The target is an HTH gntR-type domain-containing protein: MARGIVVTSLVDAVVEDLRTLVVTGELAPGTPLTELDVATRYDVARASARAAIERLTSDNVLVRANHKTARVVELGPDDVRDIYRTRTYLESEVLRRLAARRLVPDAARTANAEIAALWAAGSYAVVEPDMRFHTSLIDALGSSRTSAVYHSLAFEVKLCMAQLQGRQRLSPAIIVAEHARLLELIGAGDADGAAAMLDEHLARARELLAASLGGEAGPEASLPSSALPRD

The starting design is an 88-residue minibinder: GDEEIKAKVRAGLEVIKAMGISPREAMPISYRALRVIKKRARSSDRRRRRERLERLIENYLEVAREYFRKEGLGREFRRMERRFKRAA

Predicted complex (target, then binder):
């Protein structure tokens, strides 16, 4: 019977839509999300709503303290700095190893071109191809465990990207240029240069987002940070 | 306005070309980018935002039509454009 189809249809669709609402900010950080809320919004059975919430919590889209209501994840400046530090550790070593092999995946090139095309069309909503640029580099290393570790961080990285792009003056044109420089360094076999350019690329985004969140997002947009779990 | 949007689209296509992406390869990339914008326009419950996104699509298509025609890909672009307009 079509068991795999069922798994990929209803709960997957609910999860994907909720992820989109969180990334776009339509579902605000810190917002509680109950099984009843989900079941009502999507006209689905309670069991399906529970499965969706459990999956979103497992993926760090929602956060829940012991037996409390799940809430949309809320990132403060310290969270952003920690996320980007982790990115630097993983991505820098991956880029060094790709450069040693002069391995530039086609998926990274086409992802960067898609950022340029979206920017050209007047959109700052370049999160998906920006994320794909970085994951395609990580995945090109061919280490399944490295990929799994990075992908476990993927939603939070995507959320950082979405908030940066929605709040900041960092133009997609700058992102495209820096990504192109990274690929150029990798193709040239310049491992140290690729890692240094990546560090600079990530540092720029990190500090712009952290400064924005420190001044605007915390007290007005959500419950006090001490009232919500950080993990 | 429309002319500012079209100028930006031209600049973006030139950036893609400068990256070493051939026109043939740029066509599916443009398709994917336009599909993202179309999806956002269809899911928007704000009339002004929806109209703005649709205007961006129209201006991109206009500039891209000329760009791909000049590169000898006019028939392929028209096929892609028809597919794009039919897609959900």
């Amino acid at each position: 019977m079509a068991r795999g189809i069922v798994v990929t249809s209803l709960v997957d669709a609910v999860v994907e839509d909720l992820r989109t609402l969180v990334v776009t900010g339509e579902l605000a950080p810190g917002t509680p999300l109950t099984e009843l809320d989900v079941a009502t919004r999507y006209d689905v059975a309670r069991a399906s709503a529970r499965a969706a919430i459990e999956r979103l919590t497992s993926d760090n889209v929602l956060v829940r303290a012991n037996h409390k209501t799940a809430r949309v994840v809320e990132l403060g400046p310290d969270d952003v700095r920690d996320i980007y530090r982790t990115r630097t550790y993983l991505e820098s070593e991956v880029l060094r190893r790709l450069a040693a092999r002069r391995l530039v995946p086609d998926a990274a090139r086409t992802a960067n071109a898609e950022i340029a095309a979206l920017w050209a069309a007047g959109s700052y909503a370049v999160v998906e191809p920006d994320m794909r640029f970085h994951t395609s580099l990580i995945d090109a290393l061919g280490s399944s465990r490295t990929s799994a570790v990075y992908h476990s961080l993927a939603f939070e990285v995507k959320l950082c990207m979405a908030q940066l792009q929605g709040r900041q003056r960092l133009s997609p044109a700058i992102i495209v240029a820096e990504h192109a420089r990274l690929l150029e360094l990798i193709g040239a076999g310049d491992a140290d240069g690729a890692a240094a350019m990546l560090d600079e690329h990530l540092a720029r985004a990190r500090e712009l987002l952290a400064a924005s969140l420190g001044g605007e997002a915390g007290p007005e947009a959500s419950l006090p940070s001490s009232a919500l779990p950080r993990d | 306005g429309d002319e500012e949007i079209k100028a930006k689209v031209r600049a973006g296509l030139e950036v893609i070309k400068a990256m070493g992406i051939s026109p043939r390869e740029a066509m599916p990339i443009s398709y994917r980018a336009l599909r993202v914008i179309k999806k956002r326009a269809r899911s928007s419950d704000r009339r002004r935002r929806r109209e703005r996104l649709e205007r961006l699509i129209e201006n991109y298509l206009e500039v891209a039509r000329e760009y791909f025609r000049k590169e000898g890909l006019g028939r392929e672009f028209r096929r892609m454009e028809r597919r794009f307009k039919r897609a959900a």

The site centres on an alanine-rich helical stretch of the target, from R109 to A121, which all three binder helices touch. Structures here are modelled, and every effect on binding comes from computation rather than experiment. Each variant makes swaps in the binder and is compared with the parent, the best design so far.

## Positions 32 and 40

Is there any binding benefit from R to H at position 32 with R to W at position 40? None: the pair is a large predicted liability. In the parent, R32 forms a salt bridge with target E114, and R40 hydrogen-bonds to target S123. The variant cannot be placed reliably, and losing either polar link could be why.

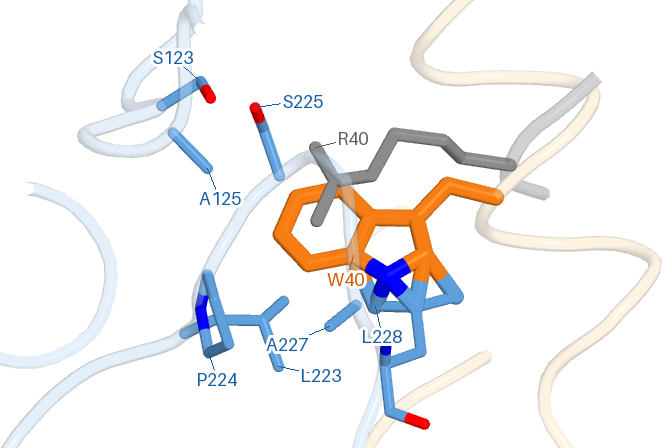
R to W at position 40, with the old side chain gray, the new one orange, and target residues including S123 and A125 blue. Dashes in these pictures mark polar contacts in a single prediction; the text goes by what most predictions agree on, which may be fewer bonds.

## Positions 29 and 60

Does I to Y at position 29, with Y to G at position 60, affect binding? It seems to: predicted binding weakens sharply, leaving no dependable pose. The parent's I29 rests against target T110, A113 and E114, and its Y60 against target A120 and A121. Tyrosine may crowd the first patch, while glycine removes the side chain covering the second.

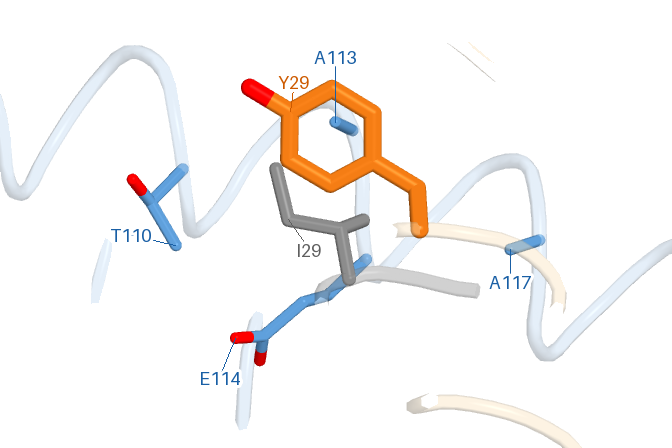
I to Y at position 29, beside target T110, A113 and E114.

## Positions 21 and 33

What are I to E at position 21 and A to M at position 33 likely to do to binding? Diminish it greatly, by prediction, and no convincing complex emerges. The parent's I21 touches target R109 and A113, and its A33 meets target A117 and L118. Burying a charge or overfilling a tight space could each be responsible.

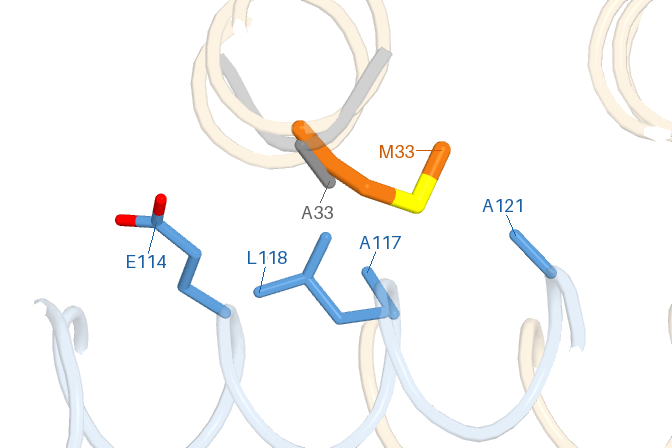
A to M at position 33, laid onto the parent's pose near target A117 and L118.

## Positions 12 and 32

Is G to Q at position 12, with R to V at position 32, beneficial, detrimental or neutral? Detrimental, as computed. Binder G12 only grazes target W119 and A120, whereas glutamine contacts W119 and hydrogen-bonds to the target's A116 backbone. Valine touches target A113 but gives up the salt bridge to E114. That loss may outweigh the gain, though the pose also changes.

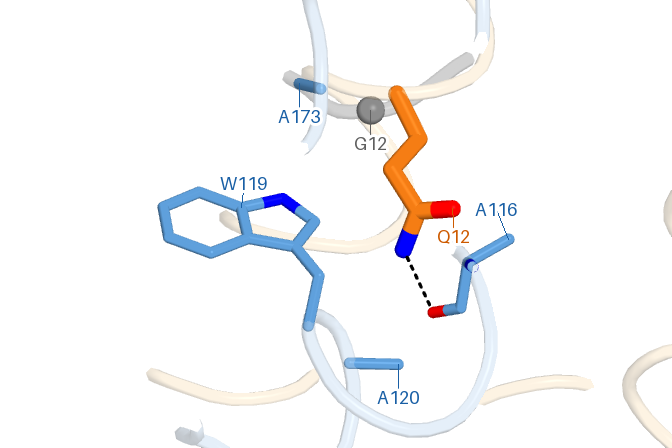
G to Q at position 12, near target A116 and W119, with the parent laid onto the new pose.

## Positions 12 and 48

Does binding gain from G to F at position 12 with R to K at position 48? No, the predicted cost is large, and the binder's placement becomes uncertain. The parent's R48 has no lasting target contact, so suspicion falls on fitting a ring where glycine sits, though the swaps are not separated here.

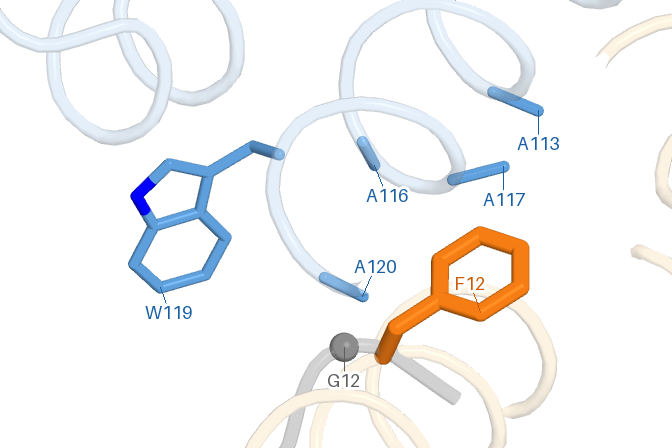
G to F at position 12, near target A116, W119 and A120.

## Position 8

Does K to V at position 8 change how the binder binds? Apparently so: modelled binding weakens. Both side chains lie against target W119, so the contacts don't explain the drop.

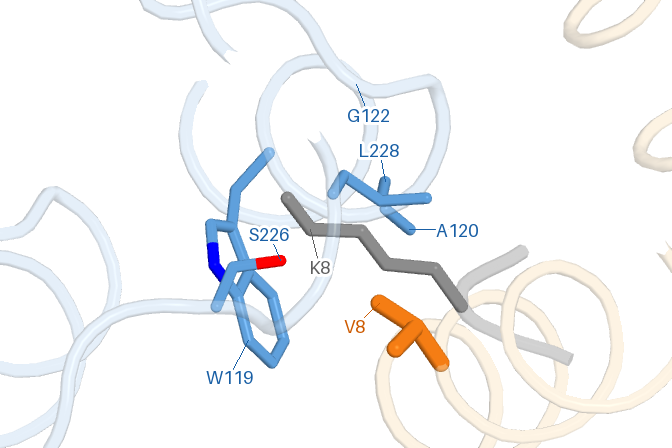
K to V at position 8, beside target W119 and A120.

## Positions 33 and 60

What should we expect from A to R at position 33 with Y to E at position 60? Much weaker predicted binding, without a trustworthy pose. The parent's A33 and Y60 together cover target A117, L118, A120 and A121. Both swaps bring charge to this nonpolar surface, which probably cannot repay the cost of shedding water.

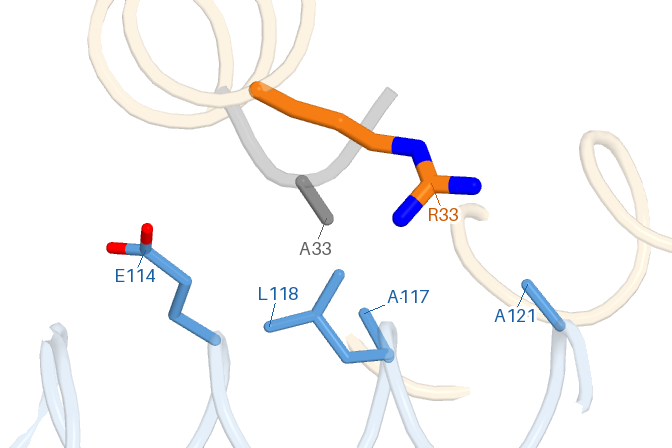
A to R at position 33, near target A117 and L118.

## Positions 19 and 42

Which word fits M to L at position 19 with R to A at position 42: beneficial, detrimental or neutral? Beneficial, the prediction says. Leucine keeps methionine's contact with target A113 and trades target N112 for the nonpolar V176. Binder E25 also gains a salt bridge to target R109. Position 42 makes no steady contact either way, so leucine is the likelier contributor, but it is not tested alone. Both swaps carry forward into the new parent.

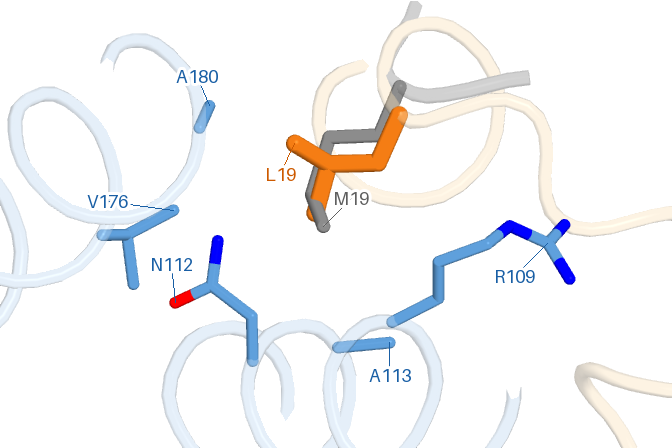
M to L at position 19, among target N112, A113 and V176.

## Position 41

Any benefit from A to R at position 41? None. It's a predicted liability. Neither residue holds a contact with the target, so the interface offers no clear explanation.

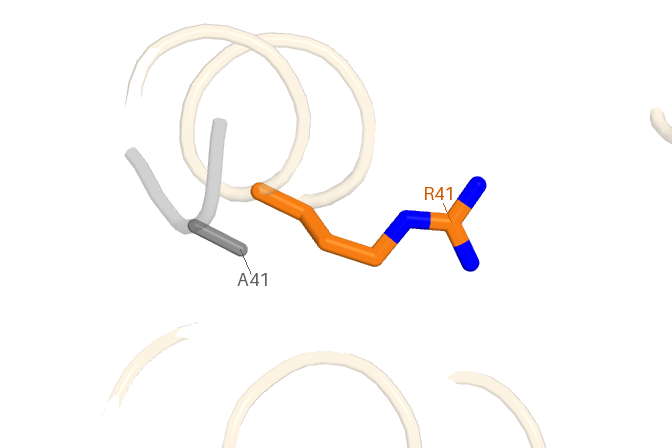
A to R at position 41, with no target residue close enough to draw.

## Position 29

Does I to H at position 29 matter for binding? It seems to: computed binding falls steeply. Histidine retains target A113 but loses T110 and E114, suggesting that a flat, polar ring fits less well than a branched hydrocarbon. Binder L19 picks up target N112, while binder E25 loses its bridge to target R109.

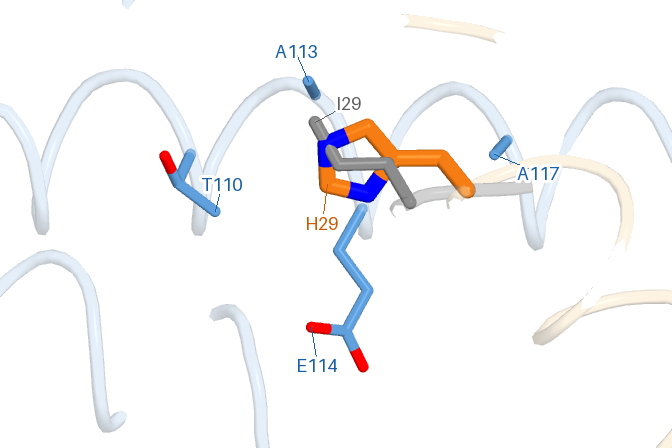
I to H at position 29, beside target T110, A113 and E114.

## Positions 15 and 29

What is the likely effect of V to A at position 15 with I to L at position 29? A large loss of predicted binding. Leucine keeps target A113 and E114 but misses T110. Alanine still brushes target A116 but no longer V176, and binder L19 gains target N112. Exact shape seems to matter, though either swap could be responsible.

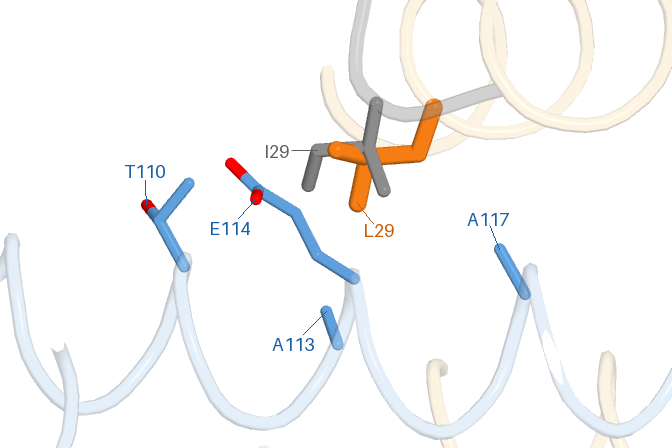
I to L at position 29, near target T110, A113 and E114.

## Positions 29 and 32

Would you call I to W at position 29, with R to E at position 32, beneficial, detrimental or neutral? Strongly detrimental in the model, which finds no reliable arrangement. Tryptophan may be too bulky for isoleucine's place, and glutamate replaces the salt bridge to target E114 with potential repulsion.

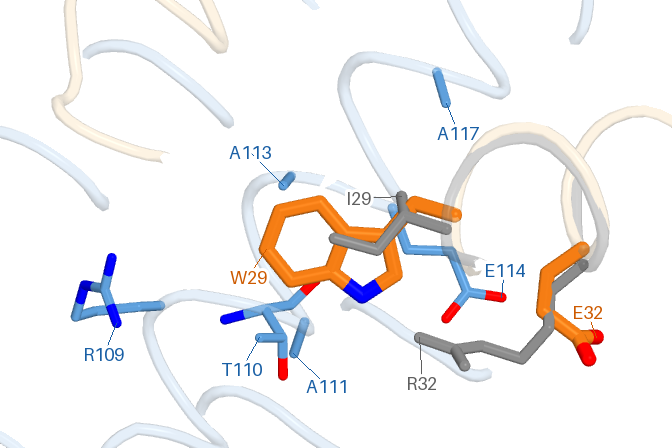
I to W at position 29 and R to E at position 32, laid onto the parent's pose near target T110, A113 and E114.

## Position 33

Is anything gained from A to L at position 33? No, it's a severe predicted liability. Like alanine, leucine meets target A117 and L118, and binder L56 now reaches target A121. But binder K8, I29 and I37 lose target W119, A113 and A121, respectively. The larger side chain plausibly wedges the surfaces apart.

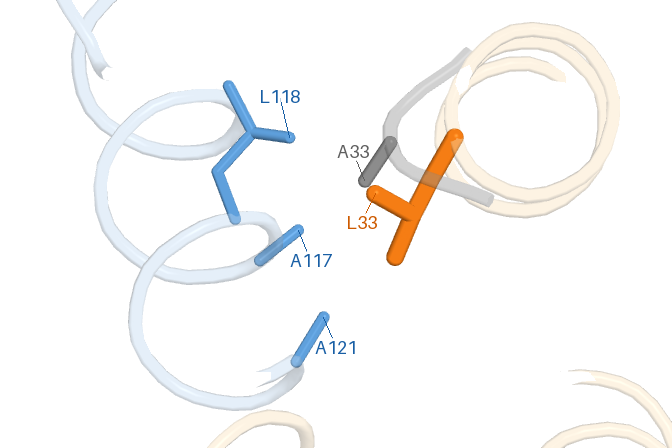
A to L at position 33, beside target A117, L118 and A121.

## Position 12

Does G to W at position 12 affect binding? It appears to: predicted binding is far weaker, with no well-defined pose. Glycine lies close to target W119 and A120, probably leaving too little room for a large, rigid ring system.

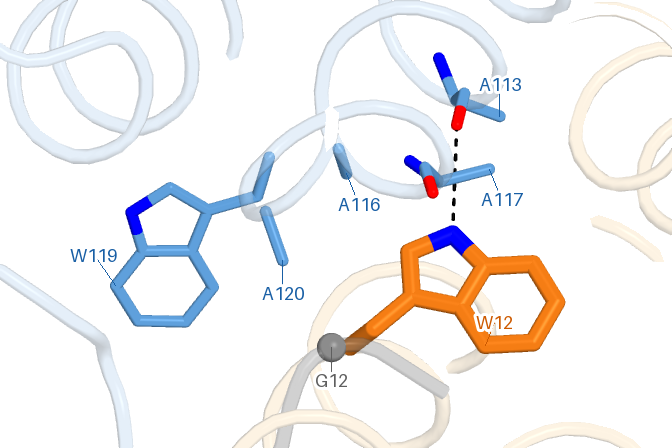
G to W at position 12, near target A116, W119 and A120.

## Position 21

What's I to M at position 21 likely to do to binding? Enhance it, according to the prediction. Both residues contact target R109 and A113, but flexible methionine may let the binder settle differently. Binder V15 now presses against target A116 and W119, and binder K8 shifts from target W119 to A120. The gain comes even though target R109 loses its salt bridge with binder E25 and its hydrogen bond to the backbone of binder G20. This swap is kept.

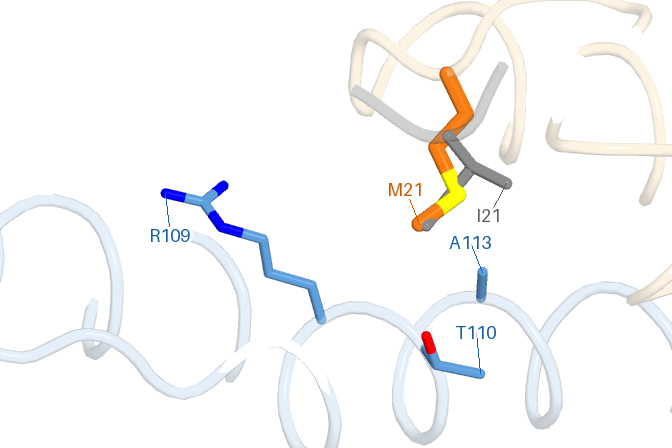
I to M at position 21, beside target R109, T110 and A113.

## What this target wants

The best design combines M to L at position 19, I to M at position 21 and R to A at position 42, and is predicted to bind far better than the start: GDEEIKAKVRAGLEVIKALGMSPREAMPISYRALRVIKKRAASSDRRRRRERLERLIENYLEVAREYFRKEGLGREFRRMERRFKRAA

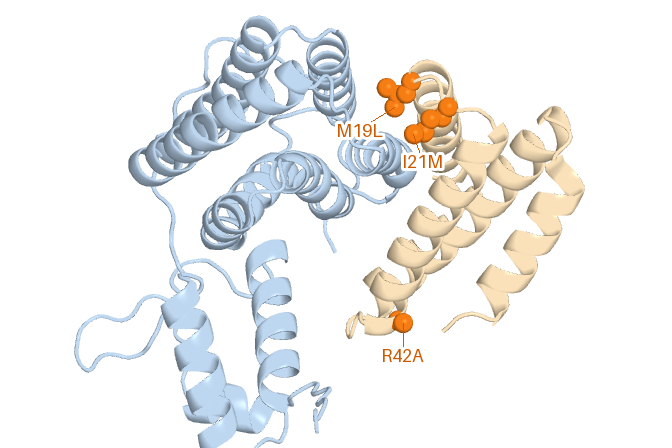
The whole final complex, with the target pale blue, the binder pale orange, and side chains that differ from the start as orange spheres.

The predictions favor a closely fitted, nonpolar face over the target's A113, A116, A117, L118 and A121. On the binder, that means leucine at 19, methionine at 21, isoleucine at 29 and a small alanine at 33, supported by V15, I16, V36, I37, L56 and Y60. Glycine at 12, lysine at 8 and alanine at 41 fare better than the alternatives tried.

Around that face, the confidently modelled complex places binder arginines: R32 pairs with target E114, R40 hydrogen-bonds to the backbone of target A121, and R49 and R52 pair with target D231, though no variant isolates their contributions.

The predictions argue against bulky side chains at binder positions 12 and 33 and against replacing I29. More tentatively, since these swaps come in pairs, they disfavor giving up R32 or putting charge against the target's nonpolar patch.